# Mutations in a minibinder against a mannitol-specific PTS IIB component

The target is the PTS system mannitol-specific IIB component from Actinomycetes.

Target sequence: MSNTINGSDVRKVVIACDAGMGSSALLKTQLAQSLKPYGVTVEHTAVNAIPIDADVVVTQAGLAGRARKSAPDTPVVTFQMFLGDPAFTKLEAAIRDGADIDG

Starting minibinder: SGFEAEQMRLFREILEVAAAAEPGAEAEFRRIEQRSIDLFRREVGPNPRAERLYRMVLRRDYEGARRNPGVDLEAAMREHLQFLIDLERMVRNQ

Predicted starting complex, target first:
């Protein structure tokens, strides 16, 4: 079963990455800017080090299994593309509108 | 592709220059960075936004590798390859 959180309850989004390289840092910067109006912080970390206080985990689709093992009680949102994936817009909209995030 | 293979070779070189941290590393990074950008421009076409994003990523990777030279190279290469594919796709879909 997937985990669920209401977007209005989200305070911390964690991007889980393989190596935490520049592309992950770029994604963090872009997502943090888009979520800043809603008081949501964004961090990036290795997929094996997801902090327990993460409200939503964002990760590349190929890492989803590892992310779910590492954070079994936290919704996991996946993306395919570092740039322009609709998952990022959908996540922002759910946070903005107070919609449920299933992951 | 040969374009992607060459870009990945340049990226590995950037990580190596950062990890070695010899005098002149910054100048060497800038030369490799420019080669990466020139290759991208040649293969994909001029695109100032894509070039800015690529420079930002390469700079962050260079600086990150200088701070933490023990980066998992295989994981770094996989992540960068996916970014490169996504950057190319972004430009071609505009």
């Amino acid at each position: 079963m997937s985990n669920t959180i209401n977007g209005s309850d989200v305070r911390k989004v964690v991007i889980a990455c393989d190596a935490g390289m520049g592309s992950s840092a770029l994604l963090k910067t872009q997502l943090a800017q888009s979520l800043k109006p809603y008081g949501v912080t964004v961090e990036h970390t290795a997929v094996n080090a997801i902090p327990i206080d993460a409200d939503v985990v964002v990760t590349q689709a190929g890492l989803a299994g590892r992310a779910r093992k590492s954070a079994p009680d936290t919704p996991v949102v996946t993306f395919q593309m570092f740039l322009g994936d609709p998952a990022f817009t959908k996540l922002e909209a759910a946070i903005r509108d107070g919609a449920d995030i299933d992951g | 592709s040969g374009f992607e293979a060459e870009q990945m070779r340049l990226f590995r070189e950037i990580l190596e220059v950062a990890a070695a941290a010899e005098p002149g590393a910054e100048a060497e990074f800038r030369r490799i960075e420019q080669r990466s950008i020139d290759l991208f421009r040649r293969e994909v076409g001029p695109n100032p936004r894509a070039e800015r994003l690529y420079r930002m990523v390469l700079r962050r990777d260079y600086e990150g590798a200088r701070r933490n030279p023990g980066v998992d190279l295989e994981a770094a290469m996989r992540e960068h390859l996916q970014f490169l594919i996504d950057l190319e796709r972004m430009v071609r879909n505009q």

All structures and mutation effects described here are computational predictions, not measurements.

## D61N, A75G and A76I

Combining D61N, A75G and A76I is predicted to be harmful. In the starting binder, Asp61 on helix 3 hydrogen-bonds to the backbone of target Gly22, while Ala75 and Ala76 on helix 4 touch target Asp18 and Met21, respectively. The mutant cannot be placed reliably on the target. Glycine may loosen the helix and isoleucine may crowd the interface, but their effects are not separable. The starting design remains the running best.

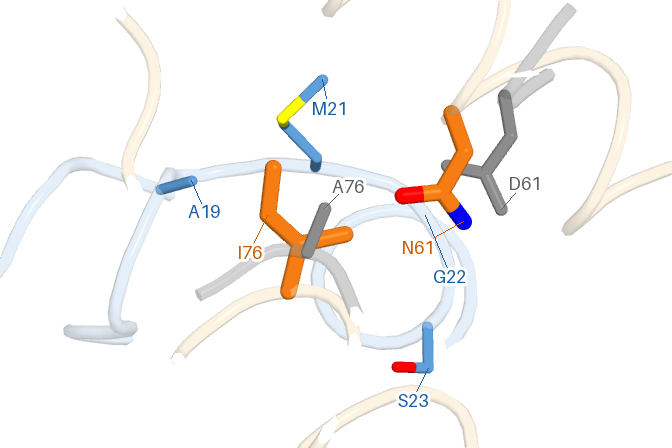
D61N and A76I are shown near target Ala19, Met21, Gly22 and Ser23, with old side chains gray, new ones orange and target residues blue. The close-ups each come from a single predicted structure, whose polar contacts are dashed; the description keeps to bonds found in a majority of the models.

## A65L

A65L is predicted to be helpful and is carried forward. Neither alanine nor leucine at this helix 3 position makes a persistent target contact, and binder Glu79 loses its packing against target Met21. The contacts therefore do not explain the gain.

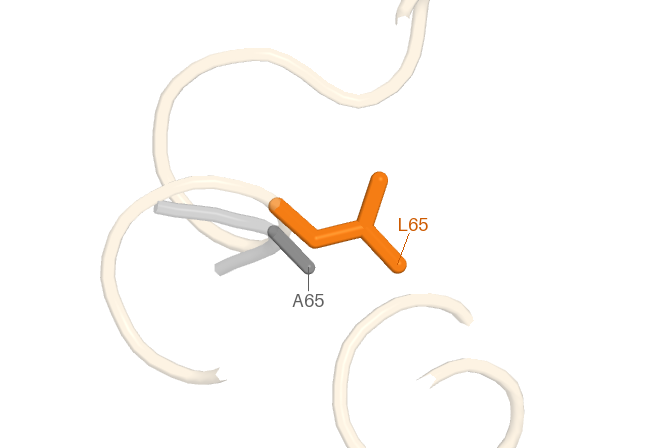
A65L is shown, with no target residue near enough to draw.

## R35E, R60F and D61S

The predicted effect of R35E, R60F and D61S is positive, and all three join the running best. On binder helix 3, Phe60 keeps the arginine's contacts with target Gly22 and Ala25 and adds target Leu26, which binder Met56 now also touches. Binder Ser61 gives up packing against target Met21 but preserves the hydrogen bond to the Gly22 backbone. Position 35, on helix 2, stays outside the interface. An uncharged ring plausibly suits this nonpolar patch better than arginine, although no mutation can be credited alone.

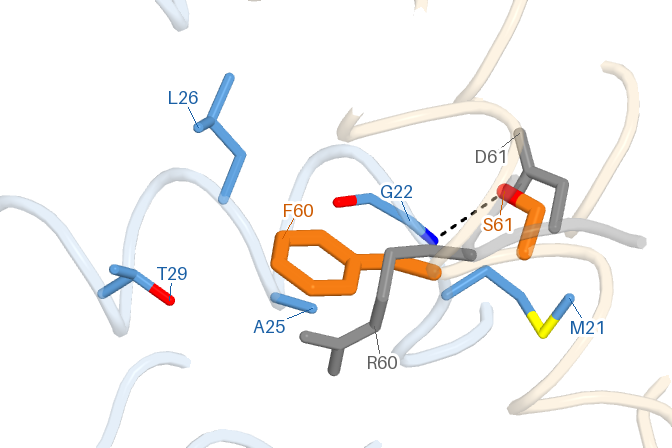
R60F and D61S are shown with target Met21, Gly22, Ala25, Leu26 and Thr29.

## S61Q, E79M and F83Q

Together, S61Q, E79M and F83Q are predicted to be very harmful and are not kept. In the running best, Glu79 on helix 4 hydrogen-bonds to the backbone of target Ala19, Gly20, Met21 and Ser24, and to the Ser23 and Ser24 side chains. Binder Phe83 lies against target Ser23, Phe82 and Leu83. The mutant has no dependable binding geometry. Methionine cannot reproduce a carboxylate's hydrogen bonds, and glutamine may be too polar at 83 and too long at 61.

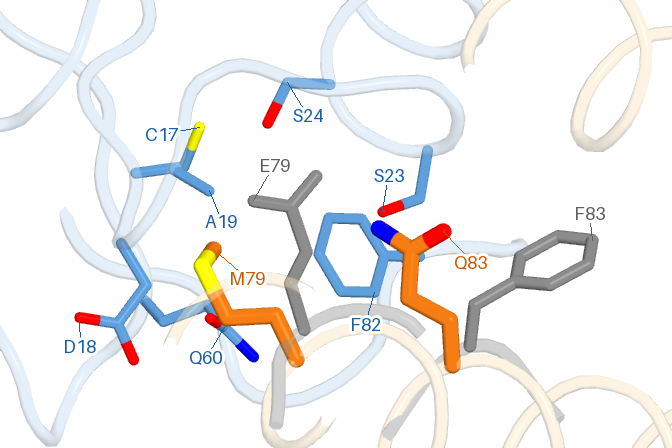
E79M and F83Q are overlaid on the earlier design's pose, beside target Cys17, Asp18, Ala19, Ser23, Ser24, Gln60 and Phe82.

## F60M, E79N and Q82K

F60M, E79N and Q82K have a strongly negative predicted effect, so the running best stands. They alter binder Phe60, the Glu79 network, and Gln82, which rests against target Phe82. The mutant's placement is uncertain. Asparagine can form hydrogen bonds but is shorter than glutamate and neutral, so it may fail to engage the target loop. The other two mutations could also contribute.

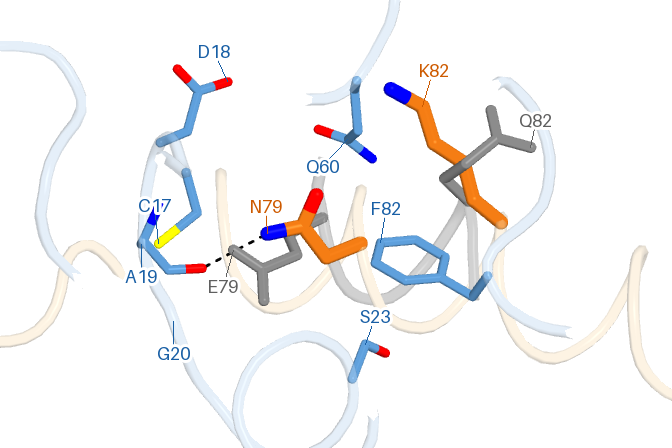
E79N and Q82K are shown with target Cys17, Asp18, Ala19, Gly20, Ser23, Gln60 and Phe82.

## L15A, D72G and A75V

The combination of L15A, D72G and A75V is predicted to be harmful and is dropped. Binder Leu15 on helix 1 and Asp72 in a loop only graze target Met21 and Ala19, respectively, and their replacements make no lasting contact. Binder Val75 still touches target Asp18 and Ala19. However, binder Arg78 loses its salt bridge to target Asp18, and binder Glu79 its hydrogen bond to the target Met21 backbone. A bulkier residue at 75 or a looser loop may disturb these polar contacts.

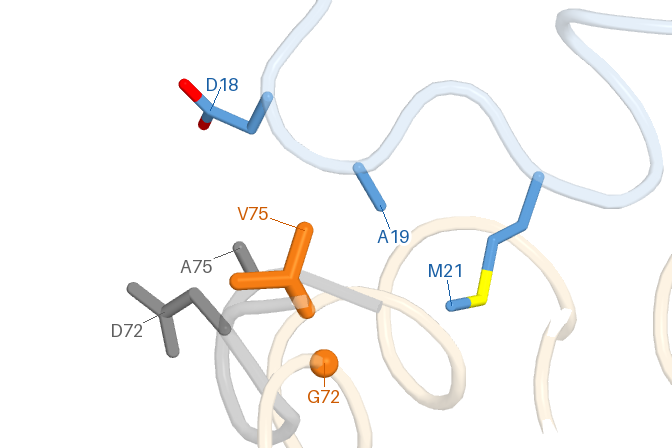
A75V and D72G are shown with target Asp18, Ala19 and Met21.

## L10R

L10R is predicted to be harmless, but offers no clear gain and is not adopted. Neither residue at this helix 1 position engages the target, which probably explains why a charge is tolerated.

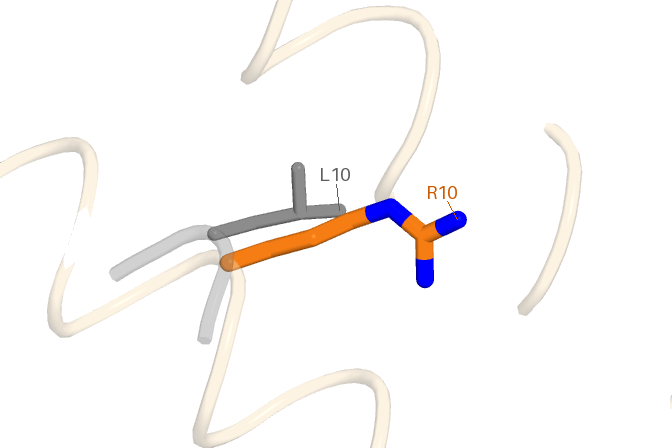
L10R is shown, with no target residue within drawing range.

## S61Y, L65Y and R78A

For S61Y, L65Y and R78A, the predicted effect is strongly negative, leaving the running best unchanged. Both tyrosines pack against target Met21, and binder Tyr61 also meets target Gly22, but without serine's hydrogen bond. Binder Ala78 cannot form the salt bridge to target Asp18. Binder Val57, Ala75 and Glu79 each lose a contact as well. Added aromatic packing apparently does not compensate for the disrupted interactions.

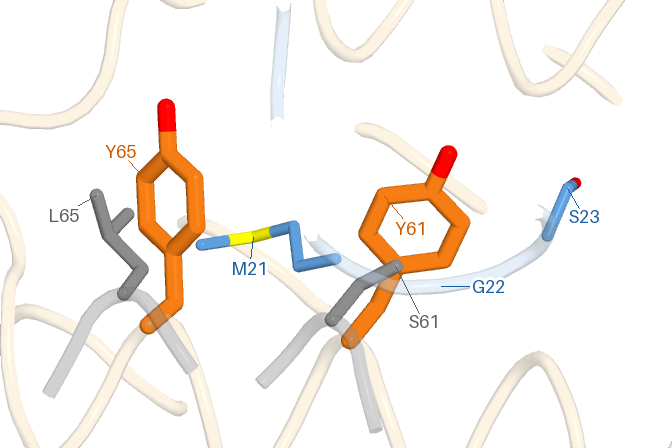
S61Y and L65Y are shown with target Met21, Gly22 and Ser23.

## V57L, F60R and A76L

V57L, F60R and A76L are jointly predicted to be very harmful and are discarded. In the running best, Val57 on helix 3 sits against target Gly22, Ser23 and Leu26, and binder Ala76 lightly brushes target Ala19 and Met21. No reliable complex emerges for the mutant. The leucines may overfill tight spaces, while restoring arginine at 60 may cost packing against target Leu26.

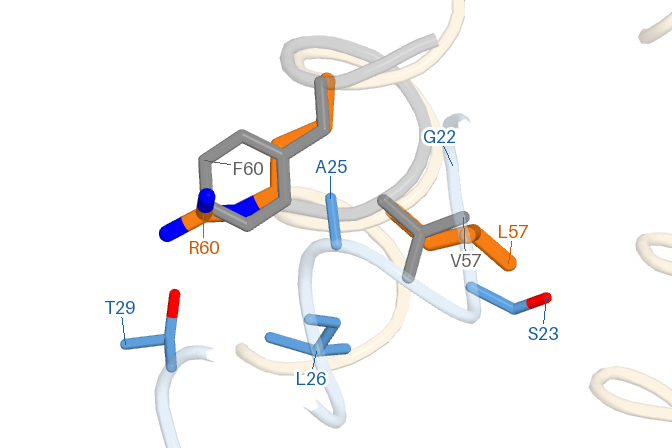
F60R and V57L are shown with target Gly22, Ser23, Ala25, Leu26 and Thr29.

## V57W, F83Q and L87Y

The predicted effect of V57W, F83Q and L87Y is strongly negative, and none is retained. Binder Phe83 and Leu87, a turn apart on helix 4, both contact target Leu83 in the running best. How the mutant would sit is unresolved. Glutamine removes nonpolar surface, and tryptophan and tyrosine may be too large for the sites they inherit.

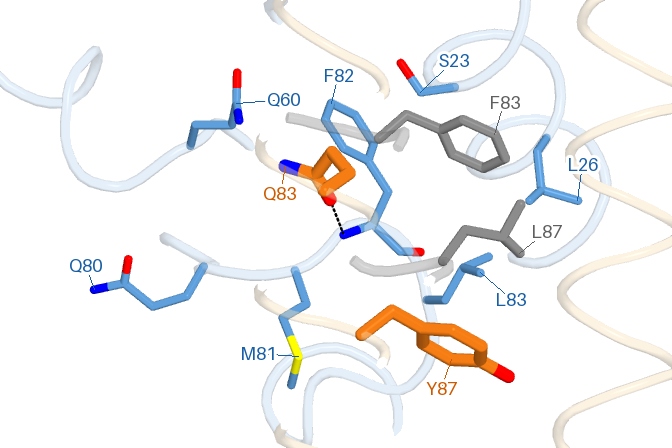
F83Q and L87Y are shown with target Ser23, Leu26, Gln60, Gln80, Met81, Phe82 and Leu83.

## V57S

V57S alone is predicted to be very harmful, so valine stays. Serine loses the contact with target Leu26 and only skims target Gly22 and Ser23. Binder Phe83 picks up target Leu26, but binder Ser61 and Glu79 lose their hydrogen bonds to the backbone of target Gly22 and Met21, respectively. Valine's branched, nonpolar side chain appears to seat helix 3 so that neighboring polar contacts can form.

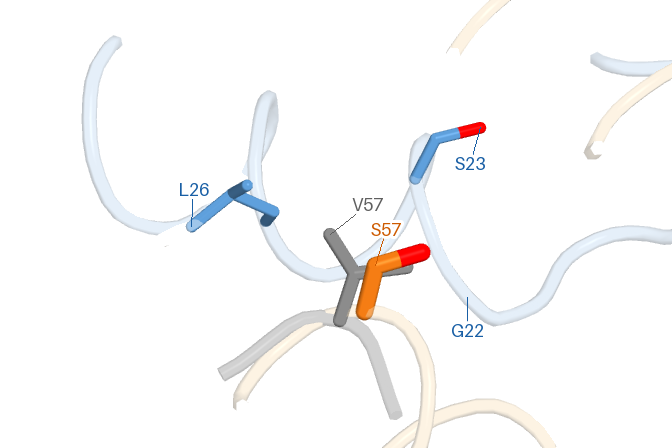
V57S is shown with target Gly22, Ser23 and Leu26.

## F60L, L65M and Q82H

F60L, L65M and Q82H have a roughly neutral predicted effect and do not displace the running best. Binder Leu60 covers the same target residues as phenylalanine, suggesting that nonpolar bulk matters more here than aromaticity. Binder Met65, like leucine, is only marginally in contact with target Met21. Binder His82 keeps the packing against target Phe82 and adds a hydrogen bond to target Gln60. That gain may be offset as binder Arg78 nears the like-charged target Arg66 and binder Glu79 loses contact with target Phe82.

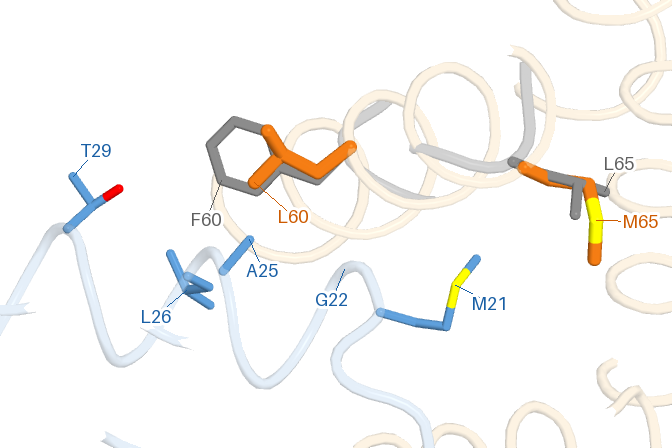
F60L and L65M are shown with target Met21, Gly22, Ala25, Leu26 and Thr29.

## M77Q, I85R and E88M

M77Q, I85R and E88M together are predicted to be helpful, and this mutant becomes the running best. None of these helix 4 positions consistently touches the target before or after mutation. An indirect effect on the helix is possible, but the contacts offer no explanation.

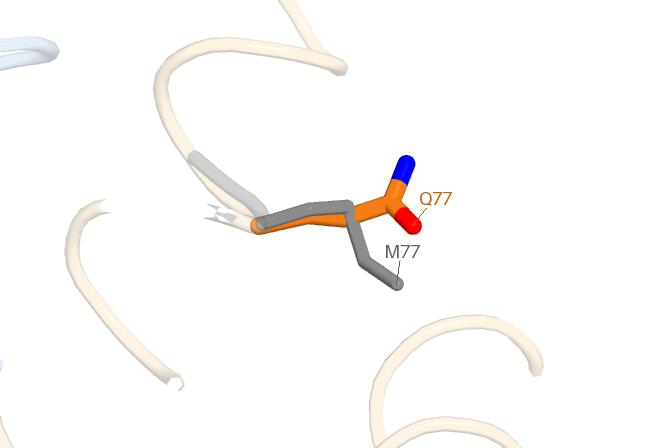
M77Q is shown, with no target residue close enough to include.

## S61H, F83Y and D86N

The set S61H, F83Y and D86N is predicted to be very harmful and is rejected. The binder adopts a different pose, in which His61 lacks serine's hydrogen bond to target Gly22. Binder Tyr83 leaves target Ser23 and Leu26, lying against target Met81 and Phe82 and hydrogen-bonding to the target Leu83 backbone. Binder Asn86 still touches target Met81 but loses aspartate's hydrogen bond to the target Phe82 backbone. The rearrangement obscures which mutation matters most.

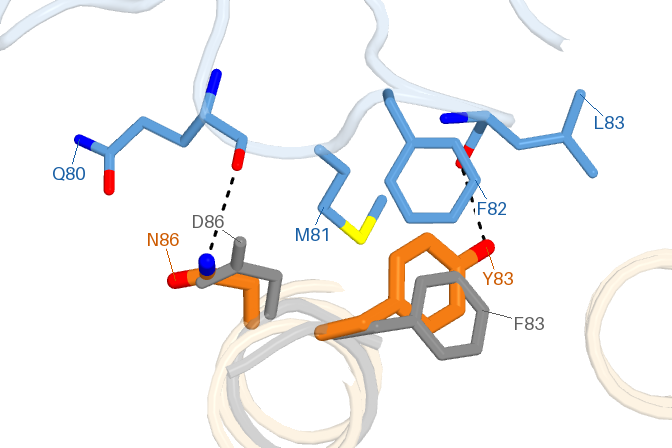
F83Y and D86N are shown with the old binder overlaid on the new pose, beside target Gln80, Met81, Phe82 and Leu83.

## D72S, F83T and D86T

With D72S, F83T and D86T, the predicted effect is strongly negative, and the running best is kept. The mutant has no well-defined position on the target. Threonine is probably too small to span target Ser23, Leu26, Phe82 and Leu83 as binder Phe83 does, and may not replace the hydrogen bond from binder Asp86. It also tends to destabilize helices. Binder Asp72 has little target contact to lose.

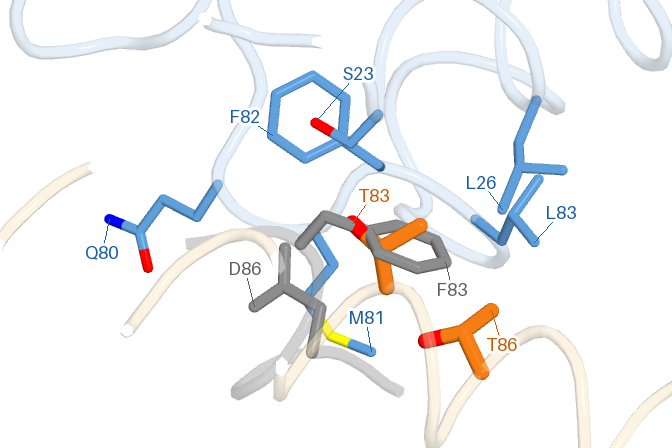
F83T and D86T are shown with target Ser23, Leu26, Gln80, Met81, Phe82 and Leu83.

## F83I, L87Y and M90L

F83I, L87Y and M90L are predicted to be very harmful in combination and are not carried forward. Binder Phe83, Leu87 and Met90 cluster around target Leu83 in the running best, whereas the mutant cannot be positioned with confidence. The replacements remain largely hydrophobic, suggesting that this patch also requires a matching shape.

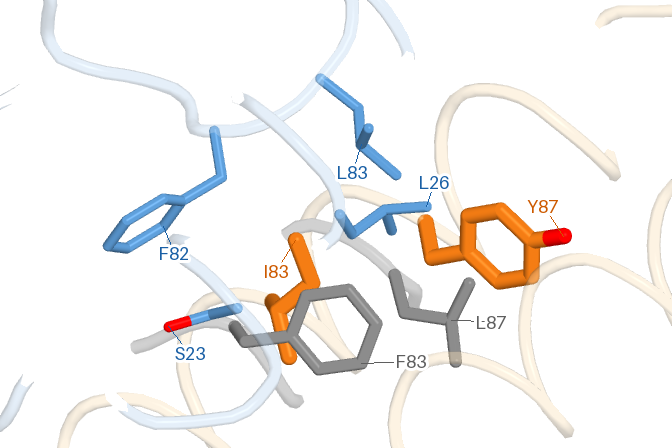
F83I and L87Y are shown with target Ser23, Leu26, Phe82 and Leu83.

## Final design

The overall best design carries R35E, R60F, D61S, A65L, M77Q, I85R and E88M. Their combined predicted effect relative to the start is strongly positive, and the interface is modelled with confidence.

Final sequence: SGFEAEQMRLFREILEVAAAAEPGAEAEFRRIEQESIDLFRREVGPNPRAERLYRMVLRFSYEGLRRNPGVDLEAAQREHLQFLRDLMRMVRNQ

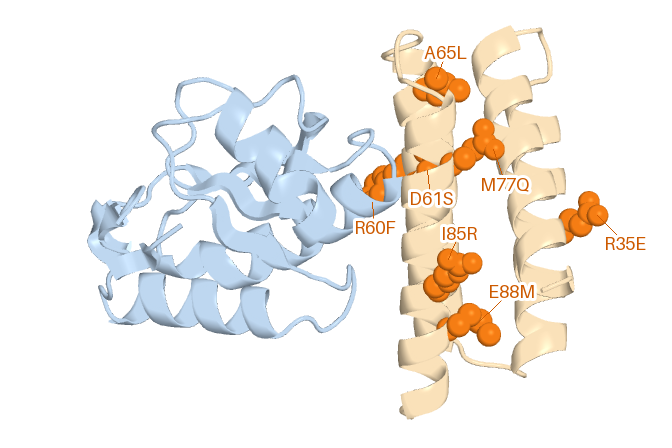
The final complex is shown with the target pale blue, the binder pale orange and side chains that differ from the start as orange spheres.

## What the target wants from a binder

The predictions favor a polar anchor flanked by closely fitted nonpolar side chains on helices 3 and 4. Binder Glu79 supplies a carboxylate to the target's Ala19 to Ser24 segment. Around it, binder Arg78 pairs with target Asp18, while binder Ser61 and Asp86 hydrogen-bond to the backbone of target Gly22 and Phe82, respectively.

For packing, the predictions favor valine at binder position 57, phenylalanine or leucine at 60 against target Leu26, and alanine at 75 and 76. Binder Phe83, Leu87 and Met90 suit the surface around target Leu83.

They disfavor serine at 57, bulky residues at 57, 61 or 76, and replacement of binder Glu79 or Phe83. Of these penalties, only that of V57S is isolated; the others are inferred from combined mutations.